# Side-chain replacements in a minibinder against succinate dehydrogenase

The surface of succinate dehydrogenase covered by this binder was largely hydrophobic: helices and loops rich in leucine, valine and alanine, with a few charged side chains among them. The binder, a helical miniprotein of 90 residues, faced it mainly with helices 1 and 3.

Target sequence: MRALALLGVVGMALAGCMQDIGAQGDVLARTAAKGVVNNVVAAKLPGVDATPVTDCIIDNASGAEILTIAEAAVVGVDDATSELIVDILARPETARCAASGMLGVSL

Starting binder: NNQHRHNQMVVRKAVKFIKKLIKILAKKDKKKARYLRRQLRKLQRKAKAGDPFEKLVEIIINLYIVALLGLLGAKPEVYNEAVGRLEAAA

Modelled complex:
């Protein structure tokens, strides 16, 4: 009974940590990808707030695309990463999102 | 009425912001900037002529797309597809 109680307490603590780590990992991946996208976009838009464009690109990227972009935060942005970001923006839904956000109105 | 004033405000804000993007683009690609200035003047004429707001919005969105793709250095096939959508909307 003492051994079962110890395993139960440890098990709950590990499950809690594992759940927190997983949720933190998803947040970290999206945060890293957002940083990469914002750096790429902001460099091309001097004097213009890149945040609406960045947010729309991230909101319209697939999970796999998010991971690809997030890796660039570690290994550096190459032409393929930049092209992926531009290709996501070129999607009609992303572009409408970005236009609405830049104007501050619903289009 | 309030809706008409709102629509005019949206068009004015869009024109002002697209001019800003075109000014930045002109430092990088004067040919694309000149094209977009022509399209922006066309939008302004359509707005003055009283074209429906929904049609003006579609032109505005496509102007933003083409301007942004030009600034971000999109490949020719991606850029030209967006230009085609702008011309279809105009």
């Amino acid at each position: 009974m003492r051994a079962l109680a110890l395993l139960g307490v440890v098990g709950m603590a590990l499950a809690g940590c594992m759940q927190d780590i997983g949720a933190q990992g998803d947040v970290l991946a999206r945060t890293a990808a957002k940083g990469v996208v914002n750096n790429v976009v902001a460099a091309k838009l001097p004097g213009v707030d890149a945040t609406p464009v960045t947010d729309c690109i991230i909101d319209n990227a697939s999970g796999a695309e998010i991971l690809t972009i997030a890796e660039a935060a570690v290994v550096g942005v190459d032409d393929a990463t930049s092209e992926l970001i531009v290709d996501i923006l070129a999607r009609p839904e992303t572009a409408r999102c970005a236009a609405s956000g830049m104007l501050g109105v619903s289009l | 009425n309030n809706q008409h004033r709102h629509n005019q405000m949206v068009v004015r804000k869009a024109v002002k912001f697209i001019k800003k993007l075109i000014k930045i683009l002109a430092k990088k690609d004067k040919k694309k900037a000149r094209y977009l200035r022509r399209q922006l003047r066309k939008l302004q004429r359509k707005a003055k002529a009283g074209d429906p707001f929904e049609k003006l919005v579609e032109i505005i969105i496509n102007l933003y797309i083409v301007a942004l793709l030009g600034l971000l250095g999109a490949k020719p096939e991606v850029y030209n597809e967006a230009v085609g959508r702008l011309e279809a909307a105009a």

All structures and binding outcomes described here were computed, and none was measured. Each variant was compared with the baseline, meaning the best design up to that point, and a replacement was carried forward only if it came out ahead. Replacements were always made in the binder.

## 1. L71W

L71W, in helix 3, came out far behind in the prediction. Leu71 had rested against the target's Leu45, but with tryptophan the binder could not be placed reliably on the target. The large indole ring may not have fitted, although there was no trustworthy structure to show this.

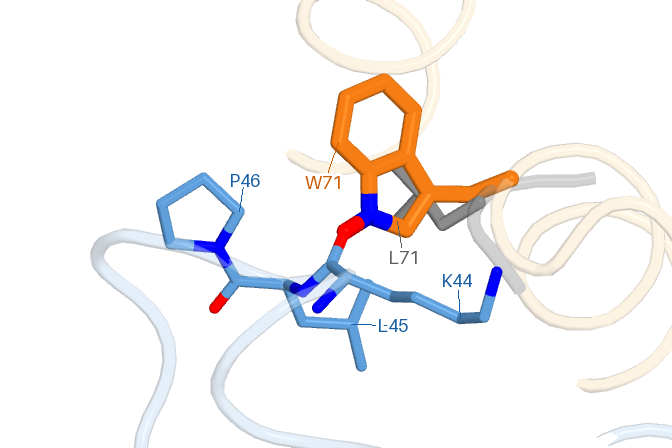
L71W near target Lys44, Leu45 and Pro46, with the old side chain in gray, the new one in orange and the target's residues in blue. Here and below, any dashes link polar atoms that lie close in one sampled model; the description keeps to bonds found in a majority of the models.

## 2. L69I

L69I, also in helix 3, gave a predicted gain and entered the baseline. Leu69 had touched the target's Ala90, whereas isoleucine lay against its Val86 and Leu89. The two side chains are isomers, but isoleucine branches closer to the backbone, a shape that probably suited this hydrophobic stretch of target helix better.

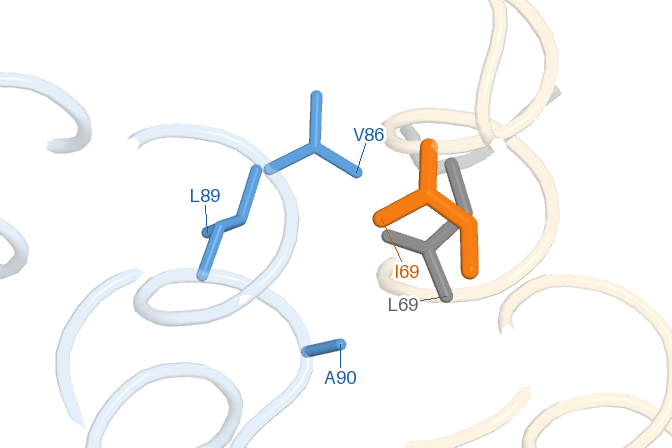
L69I beside target Val86, Leu89 and Ala90.

## 3. V78Y

A large predicted loss followed V78Y in helix 4. Valine had only grazed the target's Val86, Asp87 and Ala90. Tyrosine pressed against Asp87, and binder Leu71 gained contact with target Leu45, but binder Ile61 and Ile69 parted from target Ala95 and Leu89, respectively. The bulky ring may have disturbed the seating of helix 3.

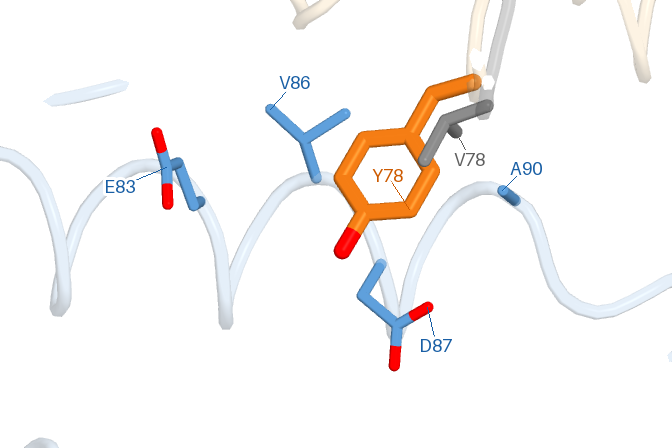
V78Y with target Glu83, Val86, Asp87 and Ala90.

## 4. K13R

K13R, in helix 1, left the prediction essentially unchanged and was not kept. Lysine had formed a hydrogen bond to the backbone of target Leu103. Arginine only skimmed that residue and its neighbors, and binder Arg85 lost its packing against target Pro92. Neither contact appeared decisive in this setting.

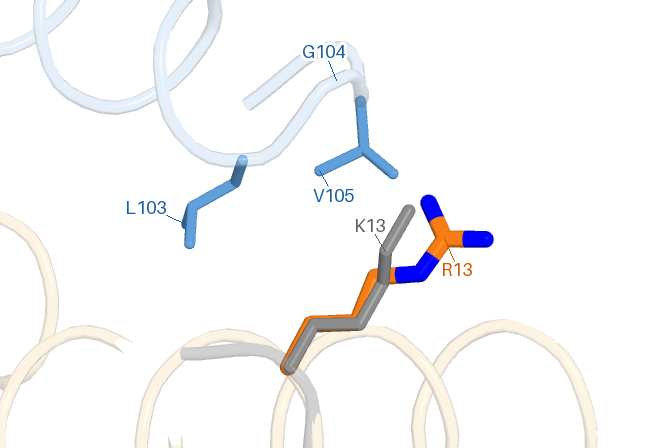
K13R near target Leu103, Gly104 and Val105.

## 5. M9L

The helix 1 replacement M9L came out about level in the prediction, so methionine stayed. Met9 had made only glancing contact with target Val105, and leucine found no consistent partner. A side chain so far toward the edge of the interface probably had little to contribute.

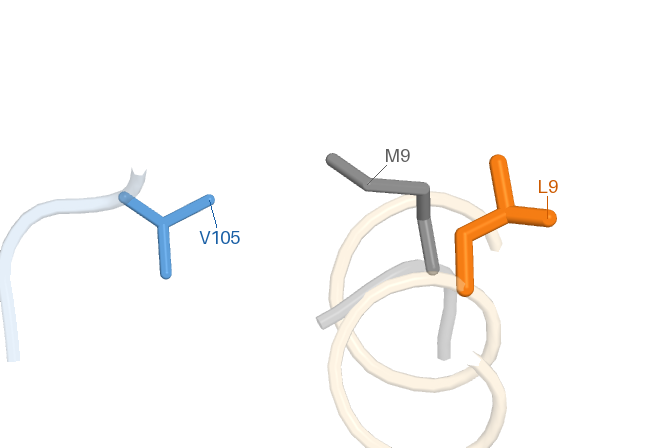
M9L near target Val105.

## 6. R85Y

With R85Y in helix 4, the design fell far behind in the prediction. In the baseline, Arg85 lay against target Pro92 and donated a hydrogen bond to the backbone of target Ala90. Tyrosine kept neither contact, and binder Ile61 separated from target Ala95. A rigid ring apparently could not reproduce arginine's long, flexible reach.

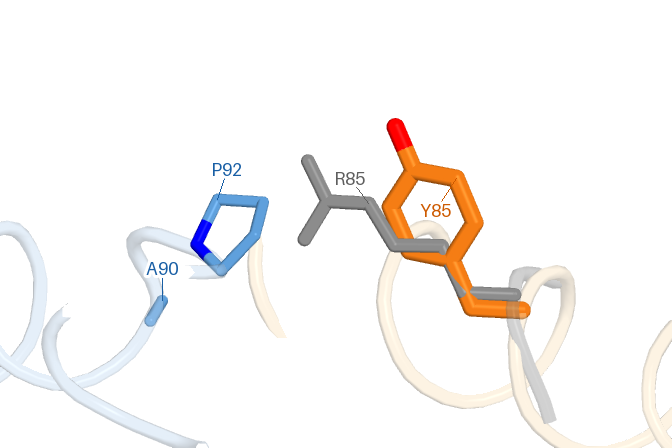
R85Y beside target Ala90 and Pro92.

## 7. L72D

L72D, in helix 3, produced a large predicted loss. Leucine had nestled against the target's Lys44 and Val86, while the aspartate variant yielded no dependable model of the complex. Burying a carboxylate strips away its water at considerable cost, so a short, charged side chain was probably a poor match for this mostly nonpolar site.

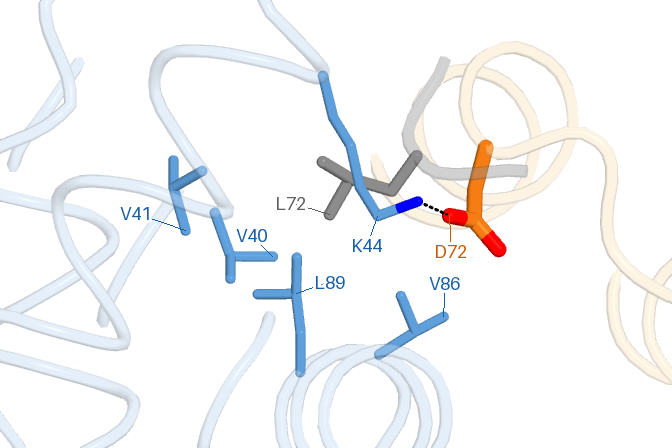
L72D among target Val40, Val41, Lys44, Val86 and Leu89.

## 8. A14I

The A14I variant, altered in helix 1, came out far behind in the prediction. Both alanine and isoleucine contacted target Leu103, so the differences lay elsewhere. Binder Leu71 gained contact with target Leu45, but the salt bridge from binder Glu58 to target Arg96 disappeared, as did the packing of binder Lys20 and Arg85 against target Val48 and Pro92. Alanine may already have filled the available space, leaving anything larger to act as a wedge.

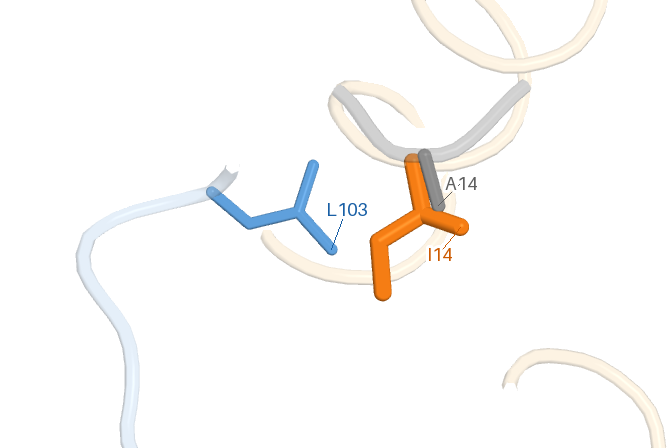
A14I against target Leu103.

## 9. E58Q

E58Q, in helix 3, brought a predicted loss. Glu58 had formed a salt bridge with target Arg96, which glutamine merely brushed. Because glutamine is nearly the same size but neutral, the comparison suggested that the negative charge was what mattered.

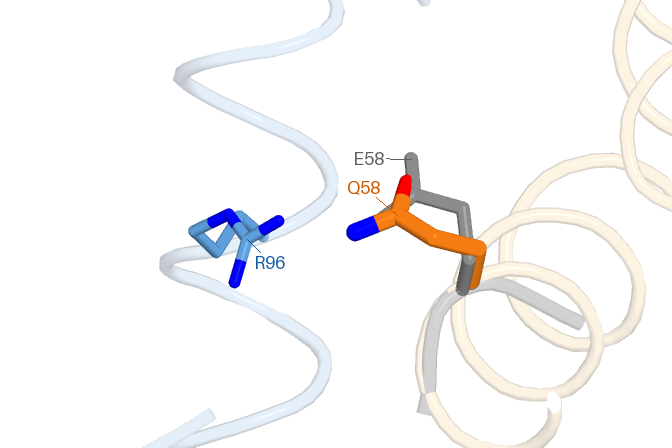
E58Q opposite target Arg96.

## 10. K75H

In the loop between helices 3 and 4, K75H caused a large predicted loss. The baseline's lysine both lay against target Glu83 and formed a salt bridge with it, whereas histidine made no lasting contact with the target. Being shorter and mostly uncharged at neutral pH, histidine probably lacked both the reach and the attraction.

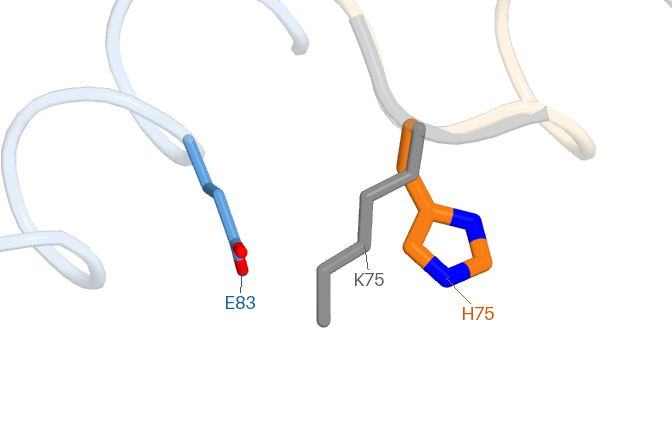
K75H near target Glu83.

## 11. I65F

I65F, in helix 3, came out behind in the prediction. Phenylalanine met the same target residues as isoleucine: Leu89, Ala90 and Ala95. Binder Leu68 and Leu72 picked up target Val53 and Val41, respectively, but binder Glu58 lost its salt bridge to target Arg96, and binder Arg85 left target Pro92. The ring may have shifted the binder, giving up more than the added packing was worth.

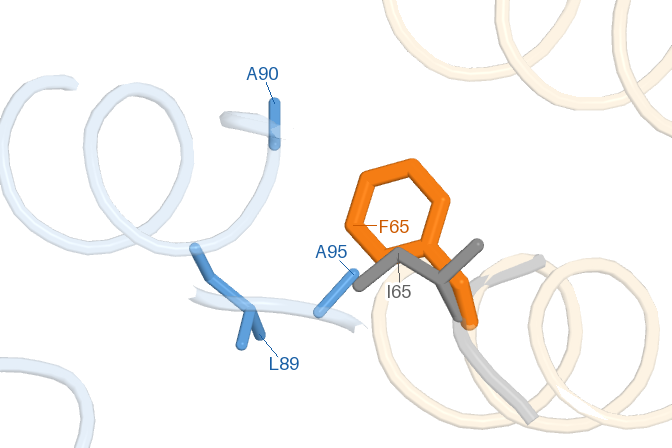
I65F against target Leu89, Ala90 and Ala95.

## 12. R85K

R85K led to a predicted loss. Lysine preserved the positive charge on helix 4, but neither the hydrogen bond to target Ala90 nor the packing against target Pro92. Elsewhere, binder Leu68 reached target Met102, while binder Glu58 lost its salt bridge. Charge alone seemed insufficient, which pointed to arginine's length and its flat, hydrogen-bonding guanidinium group.

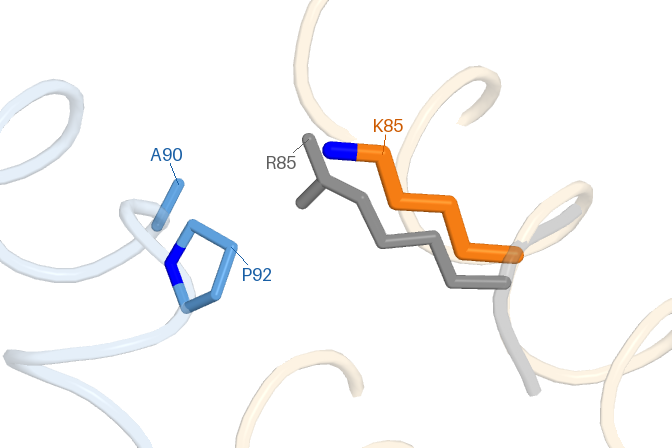
R85K with target Ala90 and Pro92.

## 13. M9Y

M9Y made no appreciable difference to the prediction, and the baseline stood. Tyrosine formed no steady contact in place of methionine's faint touch on target Val105. With aliphatic and aromatic replacements faring alike, this helix 1 position appeared to be a bystander.

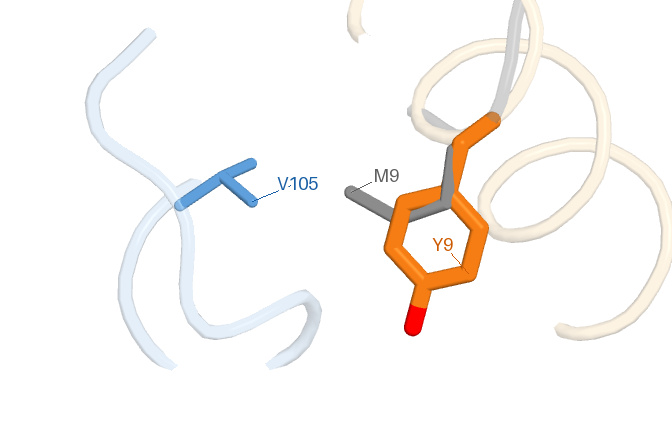
M9Y beside target Val105.

## 14. V78K

V78K put the design behind in the prediction. Where valine had scarcely reached the target from helix 4, lysine formed a salt bridge with target Asp87. However, binder Ile69 and Arg85 lost their packing against target Leu89 and Pro92, respectively. As with tyrosine here, a longer side chain seemed to win a local contact at the expense of neighboring ones.

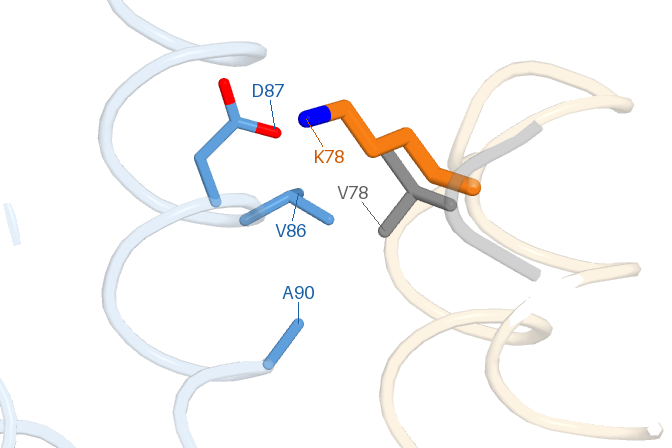
V78K near target Val86, Asp87 and Ala90.

## 15. L71I

L71I came out ahead in the prediction and joined L69I in the baseline. In the preceding baseline, Leu71 had only lightly touched the target's Lys44 and Leu45. Isoleucine packed against both, although binder Ile24 lost contact with target Pro46. Set beside the tryptophan variant, this suggested that the helix 3 site benefited from a change of shape without added volume.

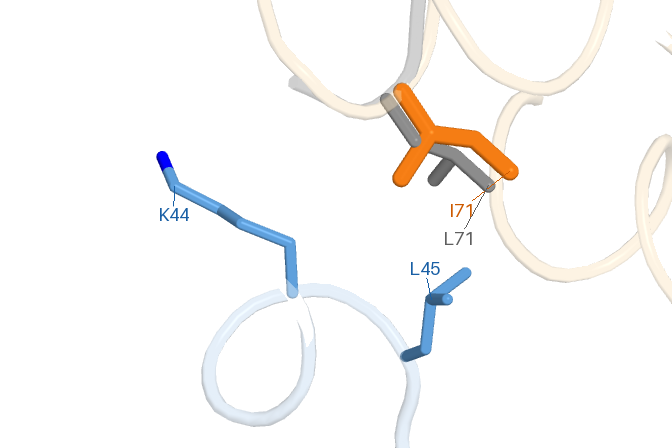
L71I against target Lys44 and Leu45.

## 16. R85L

On the updated baseline, R85L resulted in a large predicted loss. Leucine held on to neither Ala90 nor Pro92 of the target, and the salt bridge between binder Glu58 and target Arg96 also vanished. A leucine side chain cannot donate a hydrogen bond, and like tyrosine and lysine it seemed unable to connect this part of helix 4 to the target.

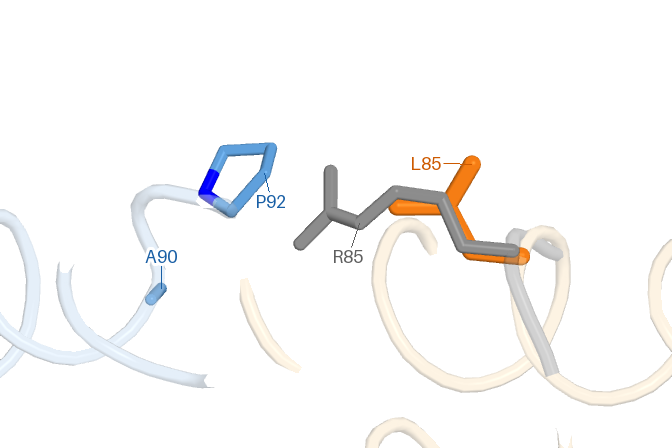
R85L near target Ala90 and Pro92.

## 17. I69V

I69V finished far behind the baseline in the prediction. Ile69, in helix 3, had by now contacted target Val86, Leu89 and Ala90, and valine no longer reached Leu89. Binder Ile65 also lost that partner, and binder Ile61 lost target Ala95, though binder Ile24 gained target Leu45. Removing a single methylene group probably left a gap that loosened the packing along the helix.

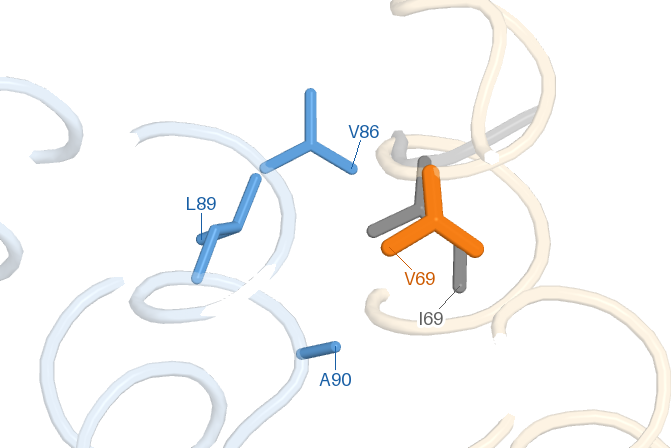
I69V with target Val86, Leu89 and Ala90.

## 18. Y64M

Y64M, in helix 3, delivered a predicted gain and was carried forward. Tyrosine had lain against target Ala98, Ala99 and Met102, and methionine exchanged Ala98 for Leu103. Binder Ile24, Ile61 and Leu68 gained contacts with target Pro46, Ala99 and Met102, respectively, while binder Lys20 lost its hydrogen bond to the backbone of target Gly47. The slimmer, flexible side chain may have let the hydrophobic surfaces settle together more closely.

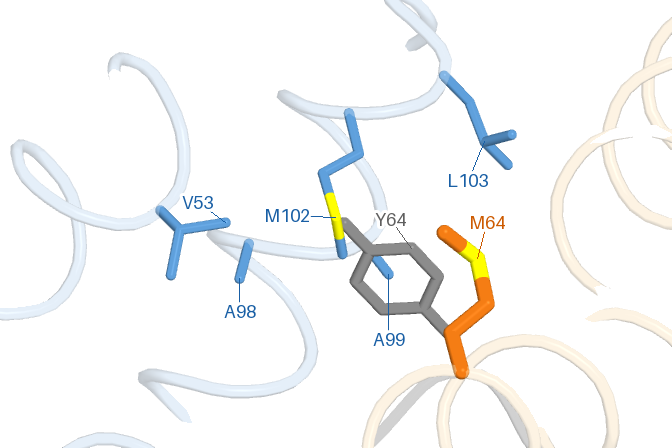
Y64M among target Val53, Ala98, Ala99, Met102 and Leu103.

## The resulting design

The best design overall carried Y64M+L69I+L71I. It came out far ahead of the starting binder in the prediction, and its interface was modelled with confidence.

Final binder: NNQHRHNQMVVRKAVKFIKKLIKILAKKDKKKARYLRRQLRKLQRKAKAGDPFEKLVEIIINLMIVALIGILGAKPEVYNEAVGRLEAAA

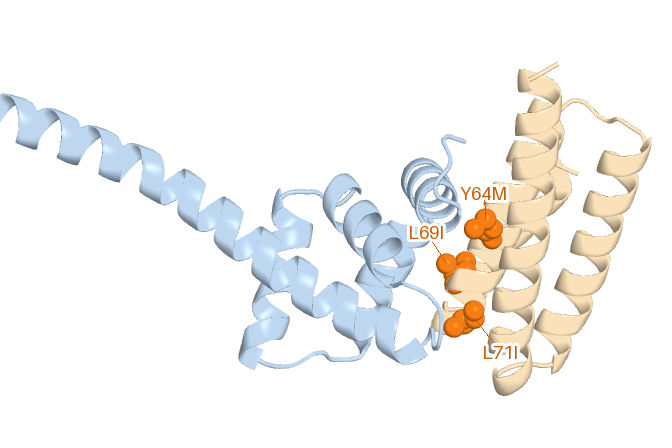
The whole final complex, with the target in pale blue, the binder in pale orange and the side chains that differ from the start as orange spheres.

## What this target wants from a binder

The predictions favored a closely fitted hydrophobic face on binder helix 3, built from medium-sized side chains. Met64 suited the target's Ala99, Met102 and Leu103, Ile69 its Val86, Leu89 and Ala90, and Ile71 its Lys44 and Leu45. Binder Ile65 and Leu72 each outranked the one alternative tried. Binder Phe17, Ile61 and Leu68 also packed broadly, but were never varied.

Around that face, the predictions favored specific polar partners: binder Glu58 for target Arg96, binder Lys75 for target Glu83, and binder Arg85 for the backbone of target Ala90. Small side chains were preferred at binder Ala14 and Val78, whereas positions 9 and 13 tolerated the replacements tried without benefiting.

The predicted losses argued against extra bulk at binder positions 14, 65, 71 and 78, a shorter side chain at 69, a negative charge at 72, and giving up the polar contacts at 58, 75 and 85. A new contact, even a salt bridge, did not ensure a predicted gain, and had to be weighed against what changed across the rest of the interface.